A lysine on one of the target's loops is the landmark of this site: the starting binder meets it with an aspartate, a proline and a glutamate in a row. The target is a DUF386 domain-containing protein from a Planctomycetota bacterium, possibly just one domain of it, and the binder is a 68-residue minibinder. All structures and binding effects described here are computed, and none is measured.

Target sequence: MIVDRVENGRLYEPMHKQFQKAFAVLRDPAIAQKPDGRYSVDGDDLYYIVQHYTTKPIDQGRFESHRKYIDIQALIAGQETLAWSPIQGLEVVEPYDEAKDIMFYRVGTIQAQARLEPGLFCLLYPNDAHLPSCQVACPAAVHKVVFKIRV

Starting binder: RRPRYDAEDPEVQNRFLEYGQSDGLLTAAQFAEVMANARRAFARDPGVTPRQVYDDAVRRARRRARRR

The predicted pose of the binder on its target:
């Protein structure tokens, strides 16, 4: 898991051929005007999802992971907690679903937490189990973008 | 009676996005239709599932697109 400022994104661009495009879209002010939904940047190799939701208590969630895609998660507005652990040693509660590219785990030990807010991003690889969208102090509105980058 | 599901719940929204992933794409217009249907359906019918809400909304959006 990498958490950093969006303005530092260029430091991570060498790590994957699509990261330059992903960070360019994230830095563009037009992202704030996109209606909720899914948007292709480069076919299925790079797309992003825009959402508005209300955060929930951390104890109502599950860890998830993805095998086919890397996540870059960033908030346009609001704040949330993202809980993190490596996938090794987690109890699987739903096996990997290839069509949805998702696997679920019971929340056990939380190895790290990140407080996300506008101006930050969180980069998550297939080995990064994560529980996003958790409230900081109370339920609150969030405007979020999630990039999906084919491994 | 309290609804089993809440359209503003990120887990419910993520189910809609997962269904769209399985179907290939979920456009902004299809997502808006899914969300509008979810707000109505969860309030009206405590037994309705996110899958049923998604499928009904996609059918409505496909009918609308064919008329254009």
């Amino acid at each position: 898991m990498i958490v950093d400022r969006v303005e530092n994104g260029r430091l991570y661009e060498p790590m994957h051929k699509q990261f330059q495009k992903a960070f360019a879209v994230l830095r563009d002010p037009a992202i704030a005007q996109k209606p909720d939904g899914r948007y292709s940047v480069d076919g299925d190799d790079l797309y992003y999802i825009v959402q508005h939701y209300t955060t929930k208590p951390i104890d109502q969630g599950r860890f998830e992971s993805h095998r086919k895609y890397i996540d870059i998660q960033a908030l346009i507005a609001g704040q949330e907690t993202l809980a993190w652990s490596p996938i090794q040693g987690l109890e699987v509660v739903e096996p990997y679903d290839e069509a949805k590219d998702i696997m679920f785990y019971r929340v056990g030990t939380i190895q790290a937490q990140a407080r996300l807010e506008p101006g930050l991003f969180c980069l998550l690889y297939p080995n990064d189990a994560h529980l996003p969208s958790c409230q900081v102090a109370c339920p609150a509105a969030v405007h979020k973008v999630v990039f999906k980058i084919r491994v | 009676r309290r609804p089993r599901y809440d359209a503003e719940d990120p887990e419910v929204q993520n189910r809609f996005l997962e269904y769209g992933q399985s179907d290939g794409l979920l456009t902004a217009a299809q997502f808006a239709e899914v969300m509008a249907n979810a707000r109505r359906a969860f309030a009206r019918d405590p037994g309705v599932t996110p899958r049923q809400v998604y499928d009904d909304a996609v059918r409505r959006a496909r009918r609308r697109a064919r008329r254009r």

That lysine is the target's K56. From there, the binder's first helix runs across strands bearing the target's Y47, I49 and Q51, while its second helix rests near D36 to Y39. Every swap is in the binder, and each mutant is built on and compared with the working design, the best so far.

## Mutant 1: Q13Y and F31Y

Q13, in the first helix, hydrogen-bonds to the backbone of the target's H52. F31, in the second, lies against D36 and G37. Predicted affinity decreases sharply, and no reliable binding pose emerges. Tyrosine may be too long to replace glutamine's backbone bond, though either swap could be responsible.

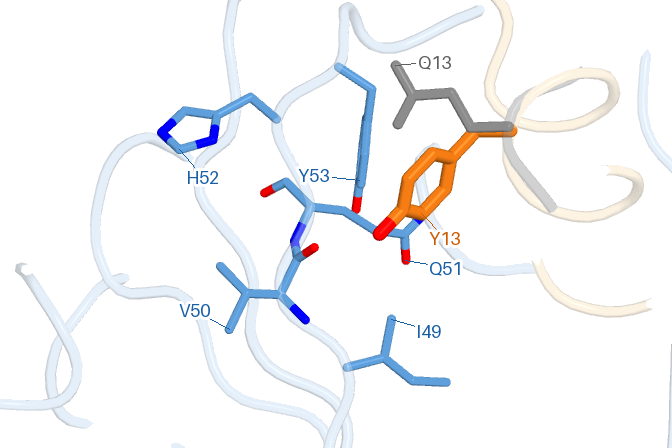
Q13Y overlaid on the earlier pose near the target's Q51 and H52, with the old side chain gray, the new one orange and target residues blue. These views use one predicted model apiece and draw its polar contacts as dashes; the text follows the consensus of the predictions, so the two can differ.

## Mutant 2: Q21M and L26E

Q21 hydrogen-bonds to the target's Y47 and leans on K100, while loop residue L26 makes a backbone bond with R38. The modelled interface deteriorates badly, leaving the binder's position uncertain. Methionine lacks glutamine's amide, so losing the Y47 bond is a plausible cause.

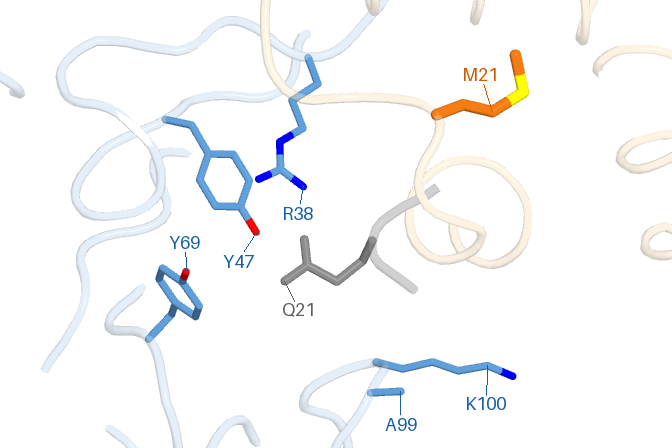
Q21M overlaid on the earlier pose near the target's Y47 and K100.

## Mutant 3: E8A and G20R

Loop residue E8 bonds backbone to backbone with the target's T54, and G20, in the first helix, has no lasting contact. A large decrease in predicted affinity follows, with no dependable pose. Alanine can still make a backbone bond, so suspicion falls on arginine crowding the space left by glycine.

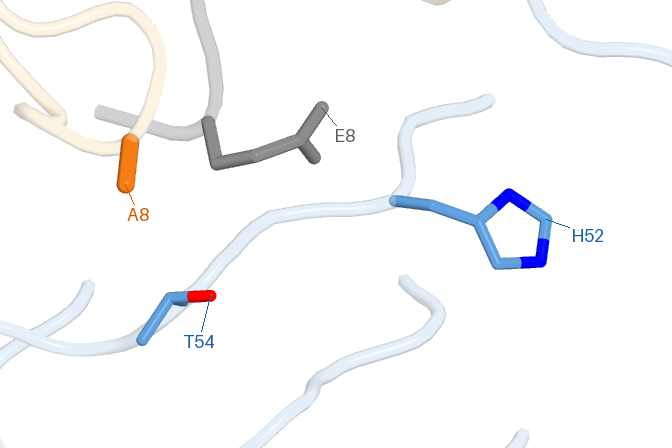
E8A overlaid on the earlier pose beside the target's H52 and T54.

## Mutant 4: E8A and A28V

The swap at E8, backbone partner of the target's T54, now comes with one at A28, which touches Y39 from the second helix. The modelled interface improves. A8 keeps the T54 bond, and V28 reaches P35 as well as Y39. Valine's extra carbons may fill this nonpolar patch better, although the credit cannot be divided. Both swaps enter the working design.

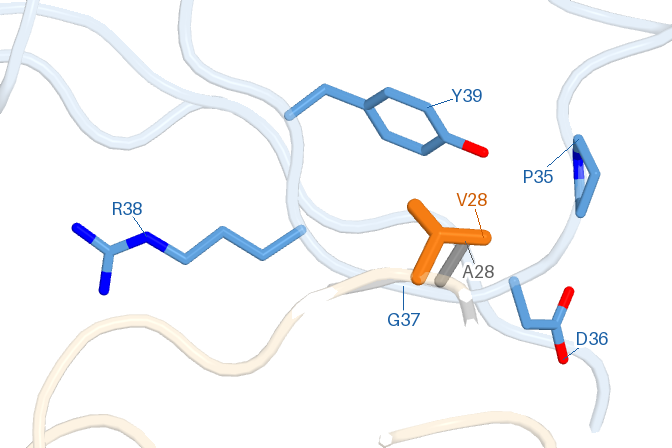
A28V beside the target's P35 and Y39.

## Mutant 5: N14G and F31N

N14, in the first helix, hydrogen-bonds to the target's Q51, and F31 covers D36 and G37. Predicted affinity decreases steeply. The binder adopts a different pose, in which G14 only grazes Q60 and N31 has no stable partner. Removing an amide and a ring together probably leaves too little to hold the original arrangement.

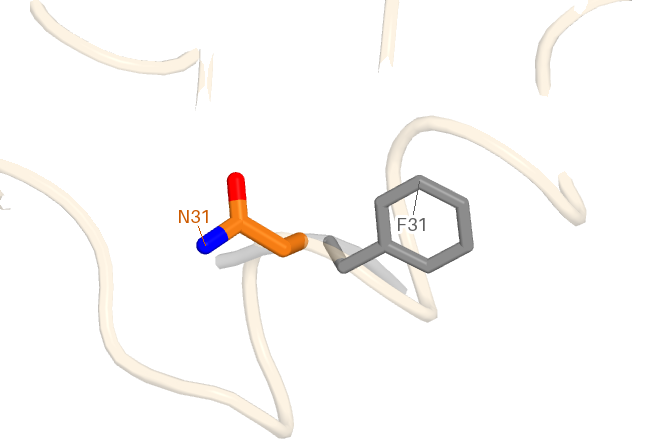
F31N, with the old binder laid onto the new pose and no target residue close enough to draw.

## Mutant 6: Q13F and L26Q

In the working design, Q13 bonds to both the target's Q51 and the H52 backbone, while L26 has no persistent contact. The modelled interface deteriorates severely, and the binder cannot be placed reliably. Like tyrosine, phenylalanine puts a bulky ring where a slender amide seems to be needed.

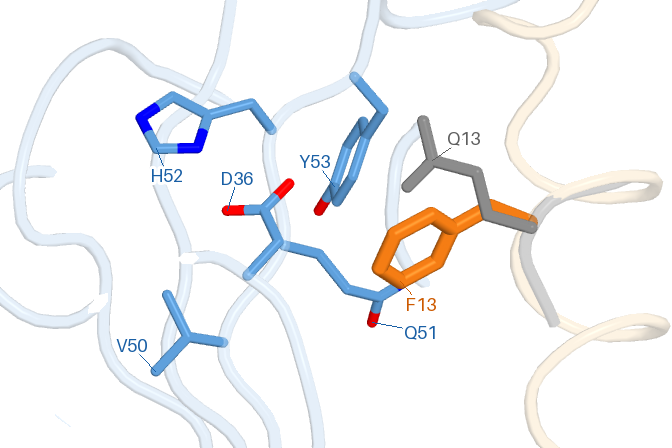
Q13F overlaid on the earlier pose near the target's Q51 and H52.

## Mutant 7: N14I and S22W

N14 bonds to the target's Q51, and S22, further along the helix, just brushes A99. There is a large decrease in predicted affinity and no trustworthy pose. Isoleucine, like glycine, has no side-chain group to bond with Q51, and tryptophan may also be too big for serine's place.

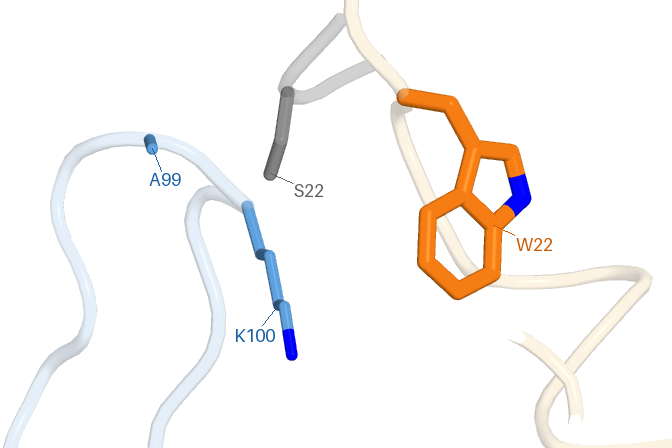
S22W overlaid on the earlier pose near the target's A99 and K100.

## Mutant 8: E18Q and A32K

E18, in the first helix, rests against the target's K100, whereas A32, in the second, has no regular partner. Predicted affinity decreases greatly, and the pose becomes uncertain. Both swaps make the binder more positive, which may weaken its attraction to the target's lysines.

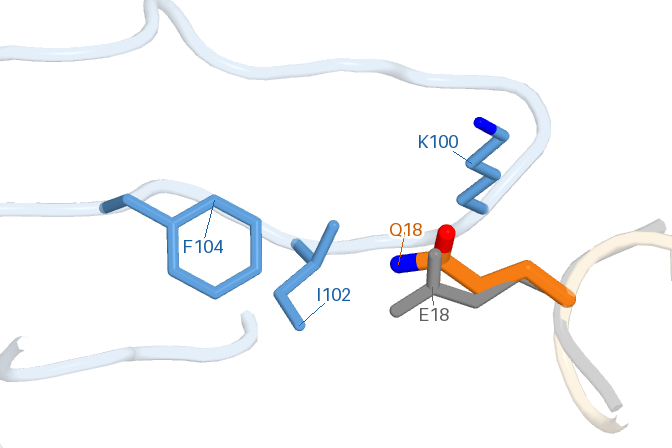
E18Q overlaid on the earlier pose near the target's K100, I102 and F104.

## Mutant 9: S22T and F31L

S22 lightly touches the target's A99, and F31 lies over D36 and G37. The modelled interface deteriorates sharply, with no convincing pose. Glycine leaves the backbone exposed, and a flat ring may cover it better than branched leucine does, though S22T could contribute too.

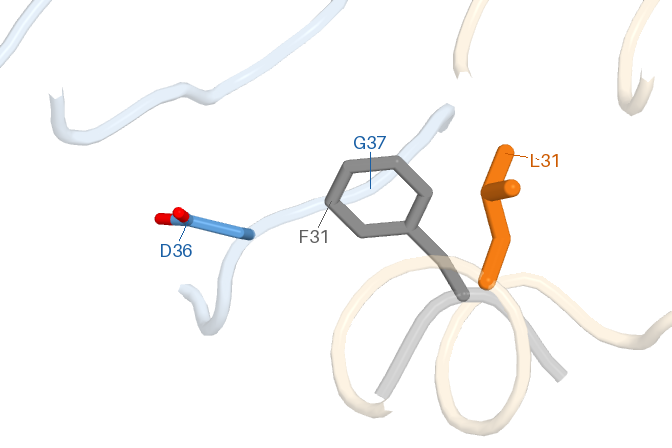
F31L overlaid on the earlier pose beside the target's D36 and G37.

## Mutant 10: P10F

P10, at the start of the first helix, nestles among the target's Y53, K56 and S133. Predicted affinity decreases steeply, and no reliable pose remains. Proline is compact and stiffens the backbone, so phenylalanine probably both overfills the niche and loosens the helix start.

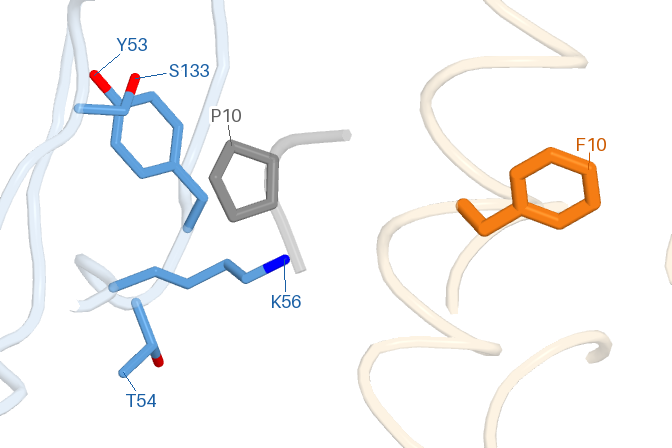
P10F overlaid on the earlier pose among the target's Y53, K56 and S133.

## Mutant 11: Y19R

Y19, in the first helix, makes only glancing contact with the target's K100. The modelled interface deteriorates heavily, and the binder's placement is doubtful. So small a contact does not explain this. Arginine may repel K100, or the tyrosine may support the binder's own fold.

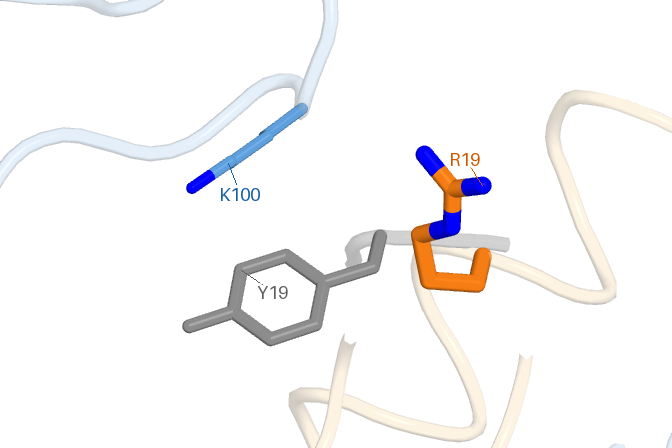
Y19R near the target's K100.

## Mutant 12: E11N and F31M

E11 forms a salt bridge with the target's K56, and F31 sits against D36 and G37. The result is a large decrease in predicted affinity, without a dependable pose. Asparagine gives up the charge and methionine the flat ring, and either loss could be enough.

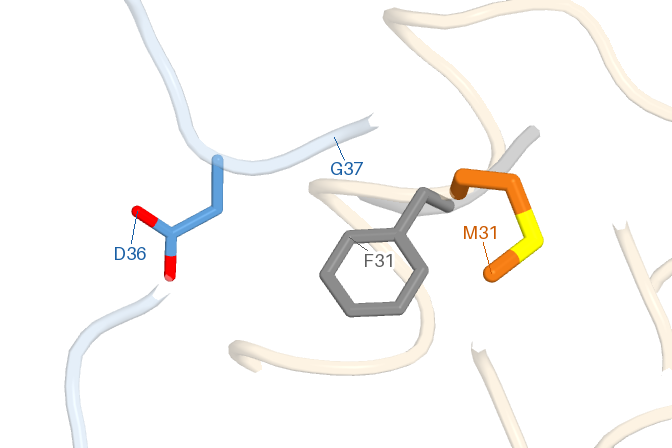
F31M overlaid on the earlier pose beside the target's D36 and G37.

## Mutant 13: L17M

L17, midway along the first helix, presses against the target's I49 and Q51. The modelled interface deteriorates badly, leaving no credible pose. Methionine is also hydrophobic, so shape may be the issue: its flexible, unbranched chain could offer a less firm surface than leucine.

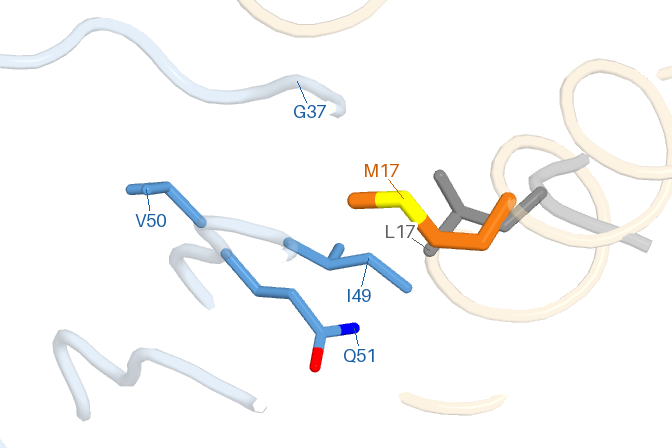
L17M beside the target's I49 and Q51.

## Mutant 14: D9P and E11L

Loop residue D9 and nearby E11 both form salt bridges with the target's K56. Predicted affinity decreases sharply, and the binder finds no settled position. The likely reason is that K56 loses its acidic partners, although proline may also distort the loop.

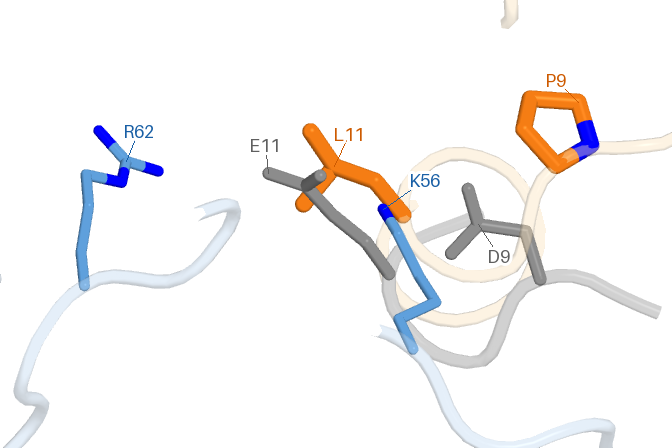
D9P and E11L overlaid on the earlier pose near the target's K56 and R62.

## Mutant 15: P10Q

Glutamine takes the place of the proline tucked among the target's Y53, K56 and S133. Severe deterioration of the modelled interface follows, with no reliable pose. A flexible polar residue fares like the aromatic one, suggesting that proline's own shape and rigidity matter.

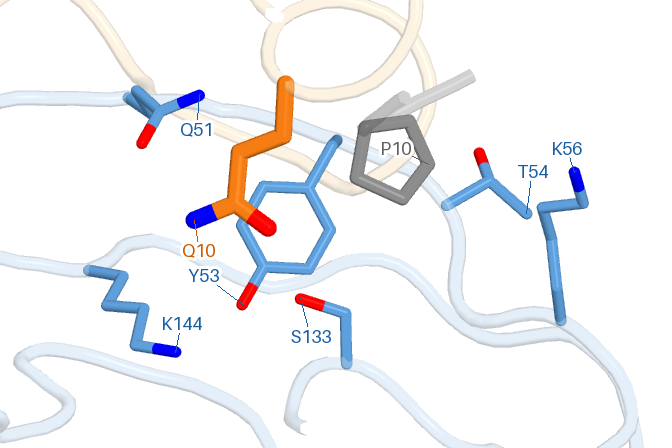
P10Q overlaid on the earlier pose among the target's Y53, K56 and S133.

## Mutant 16: F31Y

This swap, now made alone, adds a hydroxyl to the ring lying over the target's D36 and G37. Predicted affinity increases. Y31 keeps the same partners, so the contacts do not explain the gain, though a hydroxyl may suit the polar surroundings of D36. The result also points to Q13Y as the problem in mutant 1. F31Y joins the working design.

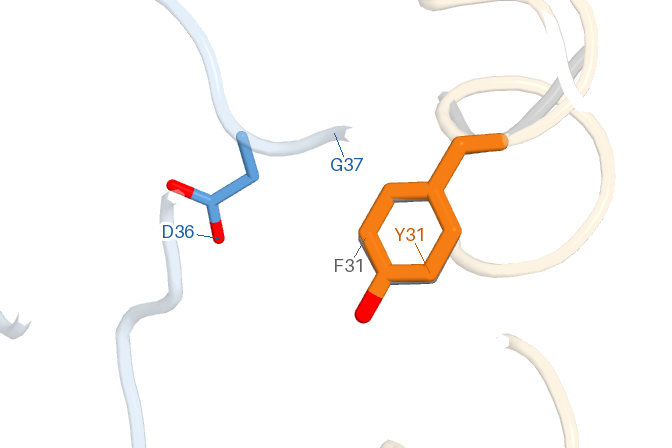
F31Y beside the target's D36 and G37.

## Mutant 17: L17F and L25E

L17 touches the target's I49 and Q51, while loop residue L25 has no lasting contact in the working design. The modelled interface improves. F17 keeps leucine's partners and also reaches G37 and R38, whereas E25 stays unengaged. A broad, rigid ring plausibly fills this space better than leucine or methionine, though the added negative charge may help too. Both swaps are carried forward.

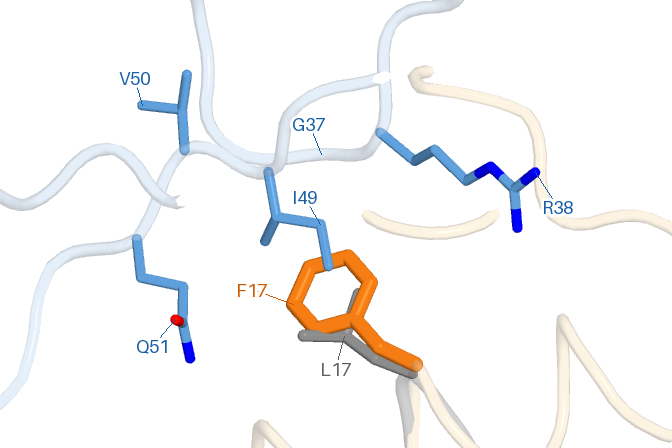
L17F among the target's G37, R38, I49 and Q51.

## Mutant 18: P10L and E18K

P10 sits among the target's Y53, K56 and S133, and E18 lies against K100. Predicted affinity decreases greatly, and the pose is uncertain. Leucine lacks proline's rigidity, and the new lysine probably repels K100.

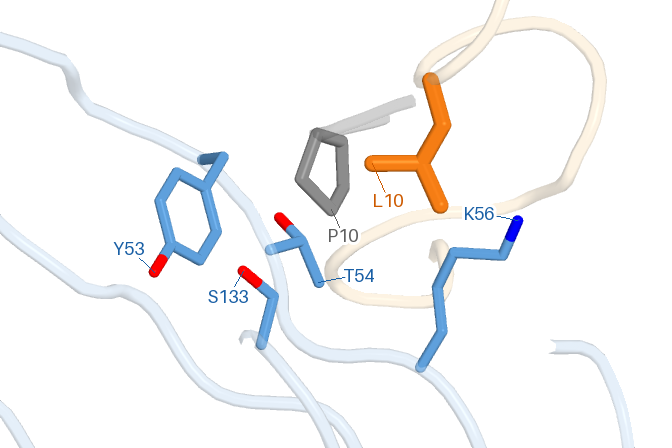
P10L overlaid on the earlier pose among the target's Y53, K56 and S133.

## Mutant 19: P10L and Y19K

Leucine again replaces the proline beside the target's Y53, K56 and S133, while lysine replaces the tyrosine that skims K100. The modelled interface deteriorates sharply, with no trustworthy pose. Either swap could be responsible, since the single swaps P10F, P10Q and Y19R each had a similar effect.

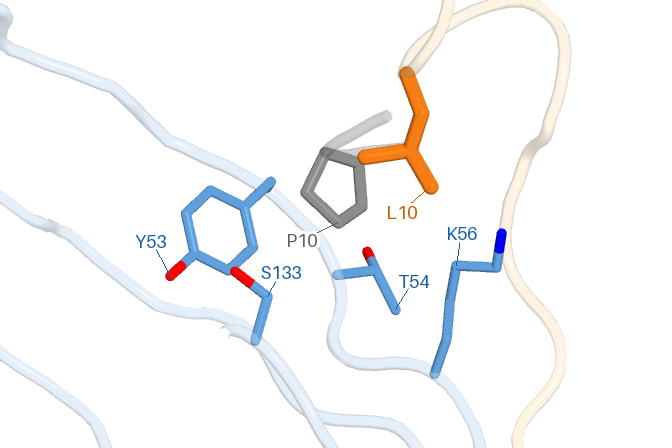
P10L, from the mutant with Y19K, overlaid on the earlier pose near the target's Y53, K56 and S133.

## What the target wants

The best design overall is mutant 17, which carries E8A, L17F, L25E, A28V and F31Y. Its predicted affinity is far higher than that of the starting binder, and its interface is modelled with confidence.

Final binder: RRPRYDAADPEVQNRFFEYGQSDGELTVAQYAEVMANARRAFARDPGVTPRQVYDDAVRRARRRARRR

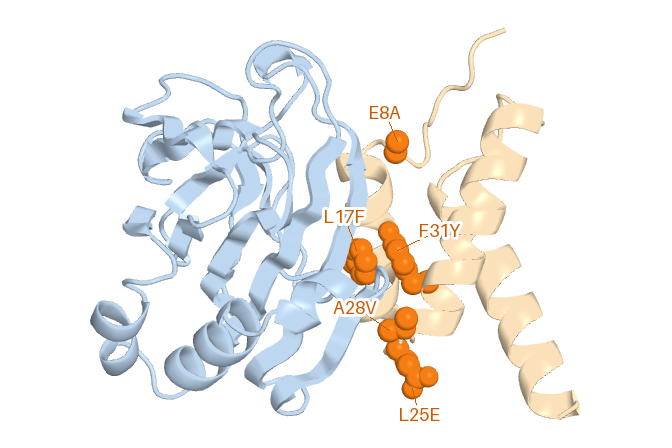
The final complex, with the target pale blue, the binder pale orange and side chains that differ from the start shown as orange spheres.

Around the target's K56, the predictions favor acidic residues at binder positions 9 and 11, with proline between them. Position 8 binds T54 through its backbone, so alanine suffices. Along the first helix, they favor amides at 13, 14 and 21 for hydrogen bonds to Q51, the H52 backbone and Y47, and glutamate at 18 beside K100. Apart from the proline, these preferences rest on paired swaps and are less certain.

For close packing, the predictions favor phenylalanine at 17 over G37, R38, I49 and Q51, valine at 28 against Y39, and tyrosine at 31 over D36 and G37. Only the tyrosine's benefit is shown in isolation.

They disfavor replacing P10, methionine at 17 and arginine at 19. More tentatively, they argue against rings at 13, a non-aromatic residue at 31, a bulky one at 20, and the loss of negative charge facing the target's K56 or K100.